# Variants of a nanobody against a SnoaL-like domain-containing protein

The starting design was a 119-residue nanobody (VHH) that sat against its target, a SnoaL-like domain-containing protein, mainly through CDR2 and CDR3.

Target sequence: MSDMRTSREQTVRHLYAAYLDDRKDIVGAMLTEDFTFSSPRDDHIDRATYFERCWPKEPVFRGFDIEFLAIDGDEAVVRYRAEKWDGGSFRNIECFRFRGDKIASVDVYFGRNL

Starting design: EVQLVESGGGLVQAGGSLRLSCAASGFTVSDYAMGWYRQAPGKQRVVVASIAVSGRTYYPDSVKGRFTISRDNAKNTVYLQMNSLKPEDTAVYYCKKALGVSTDGRRHWGQGTQVTVSS

A model of the two together, with the target as the first chain:
Amino acid sequence: MSDMRTSREQTVRHLYAAYLDDRKDIVGAMLTEDFTFSSPRDDHIDRATYFERCWPKEPVFRGFDIEFLAIDGDEAVVRYRAEKWDGGSFRNIECFRFRGDKIASVDVYFGRNL
Amino acid sequence: EVQLVESGGGLVQAGGSLRLSCAASGFTVSDYAMGWYRQAPGKQRVVVASIAVSGRTYYPDSVKGRFTISRDNAKNTVYLQMNSLKPEDTAVYYCKKALGVSTDGRRHWGQGTQVTVSS
């Protein structure tokens, strides 16, 4: 019997792989229909608006290093370091809320540049 | 083991063209984002092109419109077509595979290929 925690951890790891691969379609398949996204710049924007505003306009990522991943019930917290092709890197914390095996919301907390 | 072998560099006059090749082994180029960097003497390596798994590309303004990255999946090879070359494009050019997610892929630079653009 699969552990829901294990499935949710895999979903989080697949999400970052899809960003790295520039696969918007794969990310979309992981989200609920009523998905919301929040960040310092956006407050509970819907699925369509999230992809319009937040999906990178250019494929900037060269790698993600998941430094911390914790799952408690239907929530996950990730701290990661992102590497960009232009040499920039940064850390963020992202908080996910799940419904079943799909992501119902993401709250993003910007870290500083490194 | 992952290996990237750059070739196709040389001496070219300003305004000319070169096509660089990056032969990859140990992985499939279509499974990863790939990029080209260059390093002029005394300078840091800087990106000049990248191509995502999706096929979308990125170029900094200094080369946009002049350089084109592409790949040939059957040959497991990445290319950099460089047109309208300028003396400031003189550098050693390196191919690079993306780092992946939560993997330690940061370490391999190849020998590179020298491009020298004379005025």
């Amino acid at each position: 019997m699969s552990d829901m925690r294990t499935s949710r951890e895999q979903t989080v790891r697949h999400l970052y792989a899809a960003y790295l691969d520039d696969r918007k379609d794969i990310v979309g398949a992981m989200l609920t229909e009523d998905f919301t996204f929040s960040s310092p710049r956006d407050d509970h924007i819907d699925r369509a608006t999230y992809f319009e505003r937040c999906w990178p306009k250019e494929p900037v990522f060269r790698g993600f290093d998941i430094e911390f991943l914790a799952i408690d019930g239907d929530e996950a917290v990730v701290r990661y370091r992102a590497e960009k092709w232009d040499g920039g890197s940064f850390r963020n914390i992202e908080c996910f809320r799940f419904r079943g095996d799909k992501i119902a919301s993401v709250d993003v907390y910007f870290g500083r540049n490194l | 083991e992952v290996q990237l072998v750059e070739s196709g560099g040389g001496l070219v006059q300003a305004g000319g063209s070169l096509r660089l090749s990056c032969a990859a082994s140990g992985f499939t180029v279509s499974d990863y984002a790939m990029g080209w960097y260059r390093q002029a003497p005394g300078k840091q390596r800087v990106v000049v092109a990248s191509i995502a798994v999706s096929g979308r590309t990125y170029y900094p303004d200094s080369v946009k419109g002049r350089f084109t990255i592409s790949r040939d999946n059957a040959k497991n090879t990445v290319y950099l077509q460089m047109n309208s070359l300028k003396p400031e494009d003189t550098a050693v050019y390196y191919c690079k595979k993306a780092l992946g997610v939560s993997t330690d892929g940061r370490r391999h630079w190849g020998q590179g290929t020298q491009v020298t653009v004379s005025s």

Numbering is sequential along each chain, and residues are the binder's unless marked as the target's. CDR3 paired its backbone with the target strand carrying R62 and F64, while CDR2 lay against target D21, D22 and the P56–P59 loop. Several binder residues, including Y37, V47, S50 and A98, surrounded target W85. All structures and binding effects here were computed, not measured, and may be mistaken.

1. M34V+L99K improved affinity over the starting design in silico. In CDR3, K99 kept leucine's backbone hydrogen bond with target R62 and added a salt bridge to target E83, despite the like charge of target R81 nearby. CDR1 position 34 only grazed target W85 before and after. The salt bridge was the likelier cause, although neither mutation was tested alone. This variant became the current lead.

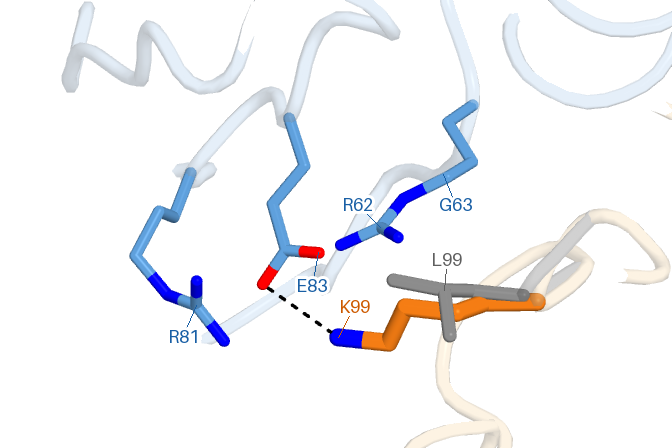
L99K is shown with the old side chain in gray, the new one in orange, and target R62, G63, R81 and E83 in blue. Dashes in these pictures mark polar contacts in a single prediction; the text follows the consensus of the predictions, so the two can differ.

2. Applied to the current lead, R56L+A98W was predicted to strongly disfavor binding. R56 in CDR2 had formed a salt bridge with target D22 and hydrogen bonds to the backbone of target P56 and K57, none of which a leucine side chain can make. Tryptophan may also have crowded target R62 and W85, where A98 had rested. The variant could not be placed reliably.

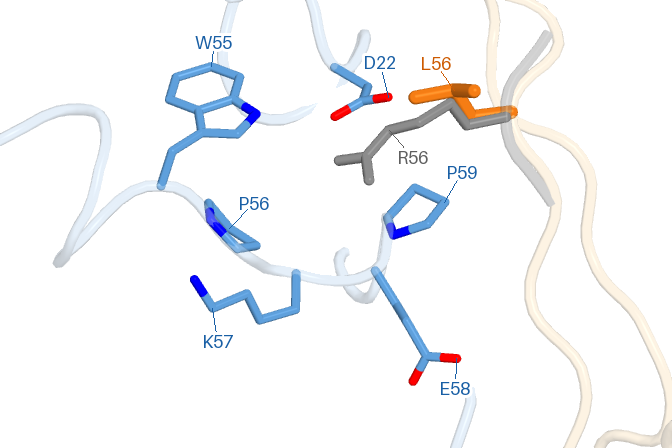
R56L is overlaid on the earlier pose beside target D22 and W55–P59.

3. Incorporating R56S was expected to reduce affinity sharply. No dependable pose emerged, but this single mutation isolated the arginine's importance. Serine is uncharged and was presumably too short to span target D22 and the neighboring loop backbone.

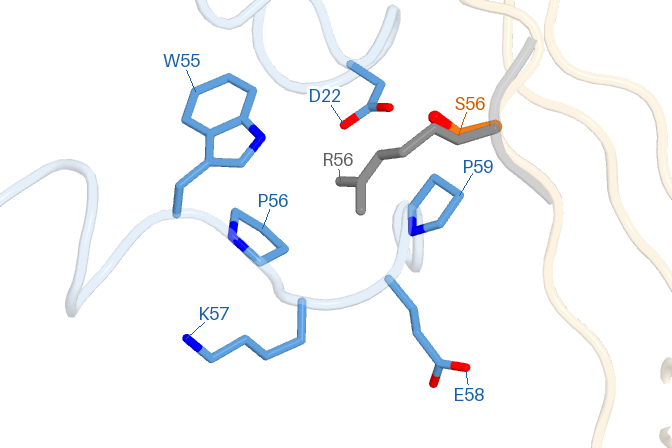
R56S is laid onto the earlier pose with target D22 and W55–P59.

4. After R56K+Y59V, computed affinity stood far below that of the current lead. K56 still hydrogen-bonded to the backbone of target K57, but lost the bond to target P56 and the salt bridge with target D22. Position 59 in CDR2 had no consistent target contact either way. Positive charge alone seemed a poor substitute for arginine's branched hydrogen-bonding group, though Y59V may have acted indirectly.

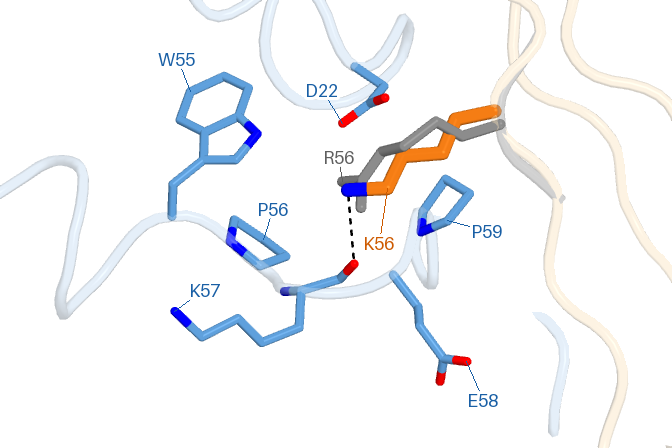
R56K is shown beside target D22 and W55–P59.

5. S54D+R56E was predicted to impair binding severely. Both original CDR2 side chains had engaged target D22, serine by a hydrogen bond and arginine by a salt bridge. The new pose was uncertain, but two carboxylates would plausibly be repelled by target D21 and D22.

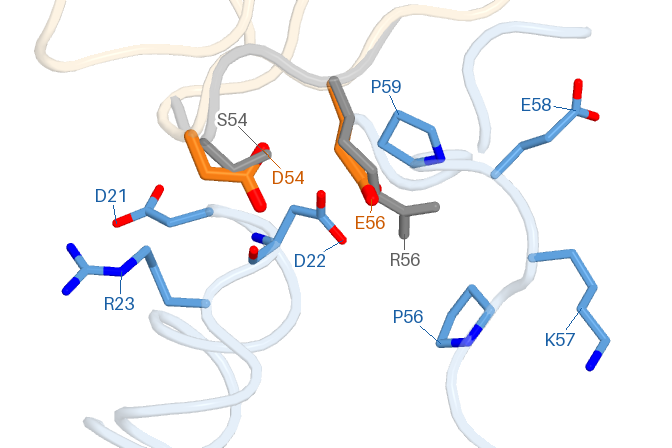
S54D+R56E is overlaid on the earlier pose near target D21–R23 and P56–P59.

6. In silico, the V53N+S102W variant's affinity declined steeply relative to the current lead. V53 in CDR2 had leaned on target D21, and S102 in CDR3 had hydrogen-bonded to the backbone of target F64 and I66. Tryptophan may have been too bulky for that close pairing, but no reliable pose was obtained and the two effects were not separated.

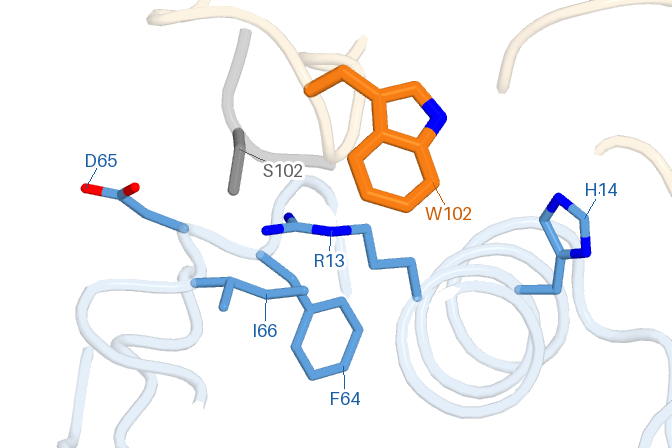
S102W is shown with target R13, H14 and F64–I66.

7. G35F+A52Y heavily disfavored modelled binding and left the pose unresolved. G35 in CDR1 had just brushed target W85, while A52 in CDR2 had fitted against target D22 and P59. Aromatic rings probably needed more room than one or both sites offered.

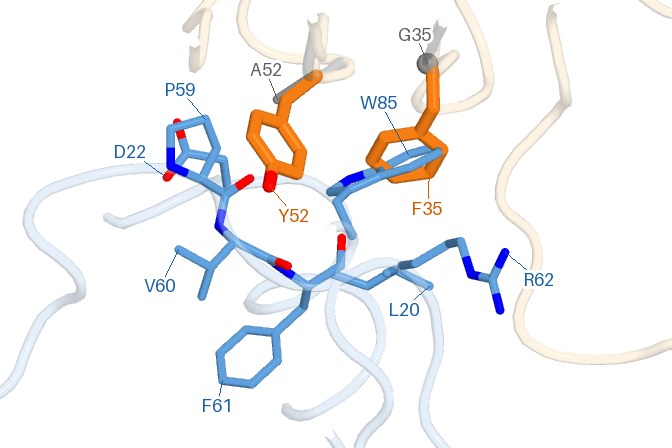
G35F+A52Y is laid onto the earlier pose near target D22, P59 and W85.

8. Incorporating A52L+K99N was expected to reduce affinity greatly. Leucine added bulk where alanine had met target D22 and P59, and asparagine removed the charge that paired with target E83. Either could have mattered, and there was no trustworthy pose to distinguish them.

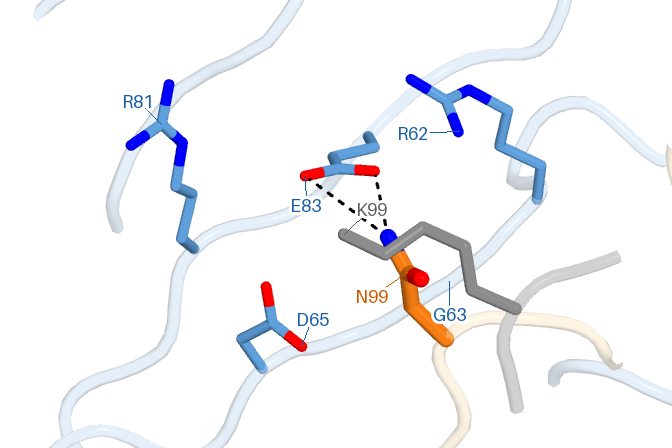
K99N is shown with target R62, G63, D65, R81 and E83.

9. Predicted affinity after Y32H+S102D stood above that of the current lead. D102 retained serine's hydrogen bonds, packed against target D65 and I66, and gained a salt bridge with target R13, which apparently outweighed the like charge of target D65. G100 gained a backbone bond with target R62, while framework Y37 lost its hydrogen bonds to the target. CDR1 position 32 made no lasting contact in either form, so S102D was the more plausible contributor. Both mutations were carried forward.

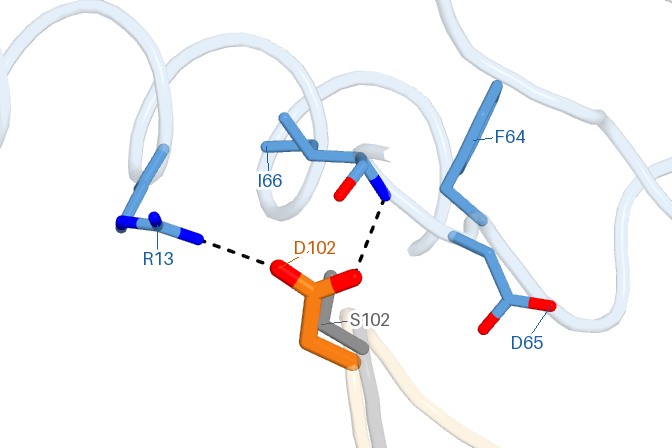
S102D is shown beside target R13 and F64–I66.

10. S50N+R56W was predicted to impair binding badly, and no pose could be assigned with confidence. S50 in CDR2 had rested on target W85, a fit asparagine may have disturbed. Tryptophan at 56 could not supply the salt bridge to target D22.

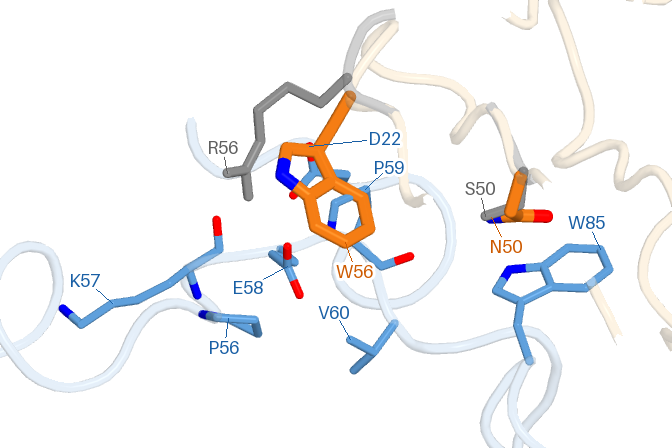
S50N+R56W is overlaid on the earlier pose with target D22, P56–V60 and W85.

11. The G35S+R56H variant's computed affinity fell far below the current lead's. Its placement was uncertain, but histidine, shorter than arginine and mostly neutral, was unlikely to hold target D22 in the same way. Any effect of adding serine near target W85 could not be separated.

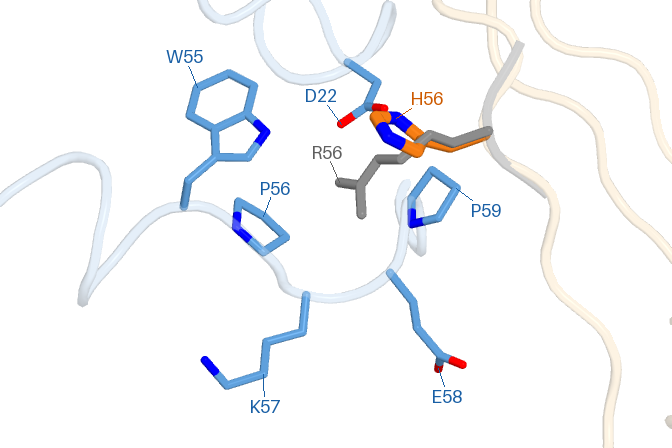
R56H is laid onto the earlier pose beside target D22 and W55–P59.

12. Applied to the current lead, V34M+D102T strongly disfavored predicted binding. T102 made backbone bonds with target F64 and I66 but no salt bridge to target R13, and G100 lost its bond with target R62. The restored methionine, like valine, scarcely reached target W85, which pointed to the missing aspartate as the likelier cause.

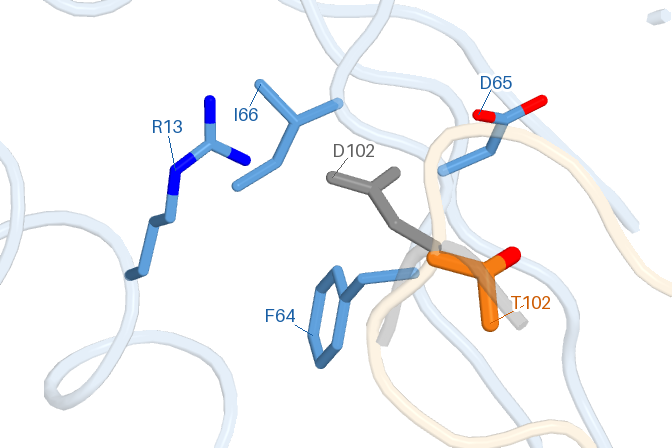
D102T is shown with target R13 and F64–I66.

13. Incorporating G105D was expected to boost affinity. Glycine at this CDR3 position had made no stable contact, whereas aspartate formed a salt bridge with target R62, and K99 also settled against that arginine. The new charge pair probably explained the gain, and the variant became the current lead.

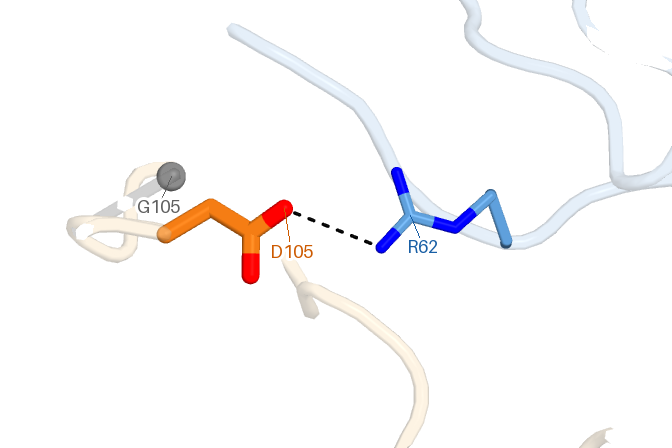
G105D is shown beside target R62.

14. Modelled affinity after D102Y stood far below that of the current lead. Tyrosine lay against target R13 but gave up aspartate's salt bridge and hydrogen bonds, and G100 lost its backbone bonds with target R62 and F64. The large ring appeared to pry this stretch of CDR3 off the target strand.

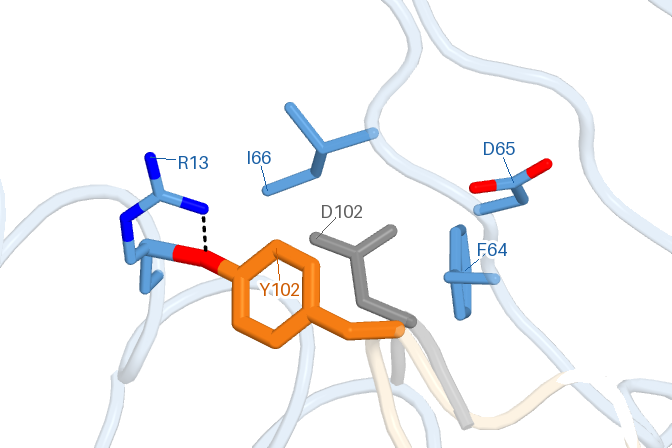
D102Y is shown with target R13 and F64–I66.

15. A33L+D105G was predicted to impair binding greatly. In CDR1, alanine had only skimmed target W85, while leucine packed against target L20, D21 and W85. However, the salt bridge from position 105 to target R62 vanished, as did the backbone bonds from K99 and G100 to that residue. Besides the reversal of trial 13, the added bulk may have displaced CDR3.

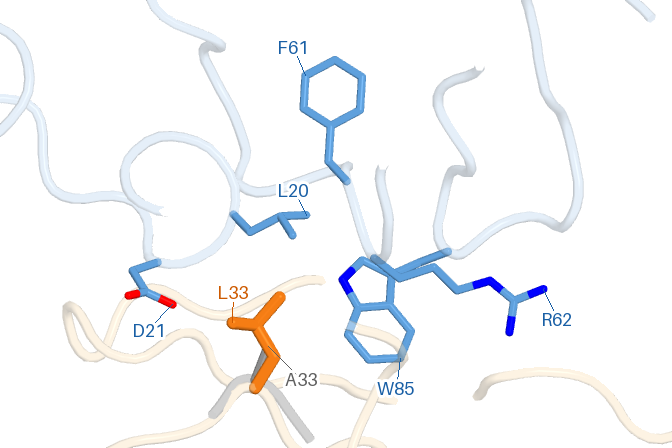
A33L is shown among target L20, D21, F61, R62 and W85.

16. In silico, the A52G variant's affinity dropped sharply relative to the current lead. Removing the methyl group ended its contact with target P59. Although R56 gained some packing, S54 lost its backbone bond with target D21, and Y58 came away from target E58 and P59. Alanine seemed to help seat CDR2 as a whole.

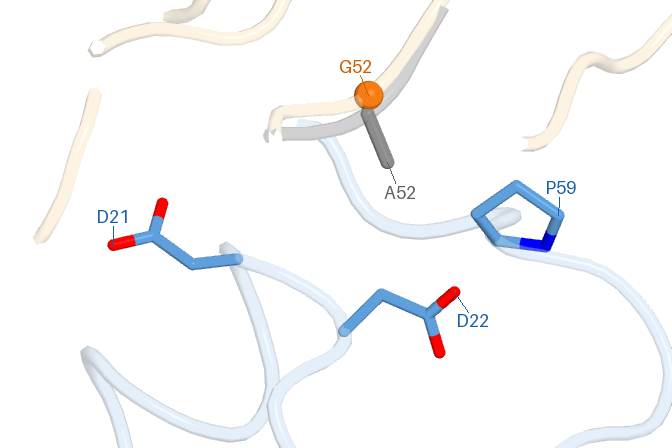
A52G is shown beside target D21, D22 and P59.

17. Applied to the current lead, G100M was computed to strongly disfavor binding. Methionine reached a hydrophobic patch of target Y16, A17, L20, F64 and I66, but glycine's backbone bonds with target R62 and F64 disappeared, along with K99's salt bridges to target D65 and E83. The extra packing apparently could not repay those losses.

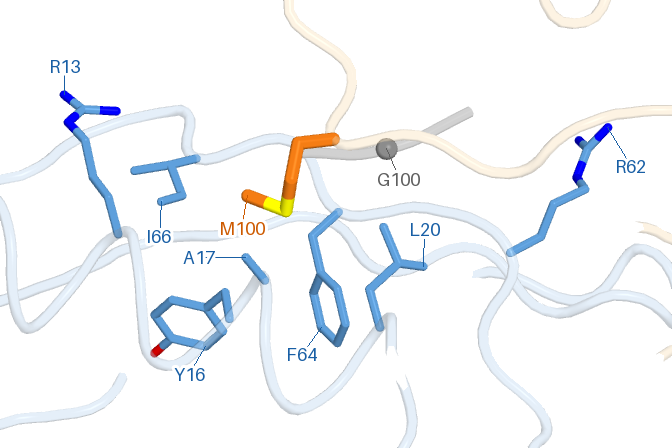
G100M is shown among target Y16, A17, L20, R62, F64 and I66.

18. Incorporating K99H was expected to reduce affinity. Histidine kept the backbone bond with target R62, but offered only a hydrogen bond to target E83 in place of lysine's salt bridges to target D65 and E83. G100 and D105 also lost their bonds to target R62. This acidic patch seemed to prefer a full positive charge.

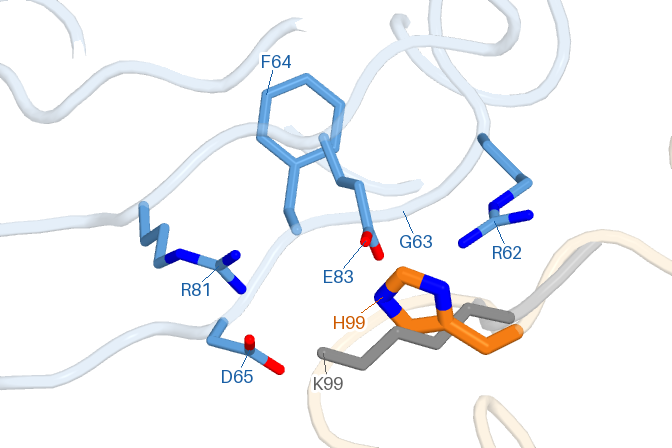
K99H is shown with target R62–D65, R81 and E83.

The best design overall came from trial 13 and carried Y32H+M34V+L99K+S102D+G105D. It was predicted to bind far better than the start, with a confidently modelled interface.

Final design: EVQLVESGGGLVQAGGSLRLSCAASGFTVSDHAVGWYRQAPGKQRVVVASIAVSGRTYYPDSVKGRFTISRDNAKNTVYLQMNSLKPEDTAVYYCKKAKGVDTDDRRHWGQGTQVTVSS

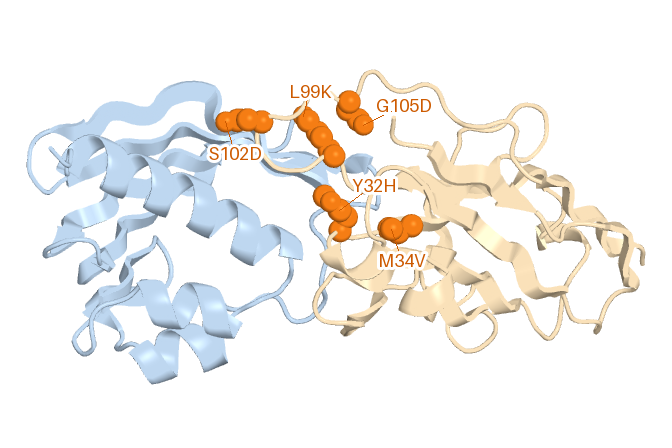
The final complex is shown with the target in pale blue, the binder in pale orange, and side chains that differ from the start as orange spheres.

The predictions favored a CDR3 that paired its backbone with the target's R62–I66 strand and matched the surrounding charges: lysine at 99 for target D65 and E83, aspartate at 102 for target R13, and aspartate at 105 for target R62. Glycine at 100 preserved that pairing, while V101 covered the adjacent hydrophobic patch. In CDR2, they favored arginine at 56 to join target D22 to the nearby loop backbone, and alanine at 52 against target P59. S54 hydrogen-bonded to target D21 and D22, and Y37, V47, S50, Y58 and A98 enclosed target W85, although none of these was varied alone. The predictions argued against replacing R56, removing the favored CDR3 charges, shrinking A52 (and probably enlarging it), or adding bulk at 100 or 102 at the expense of backbone hydrogen bonds.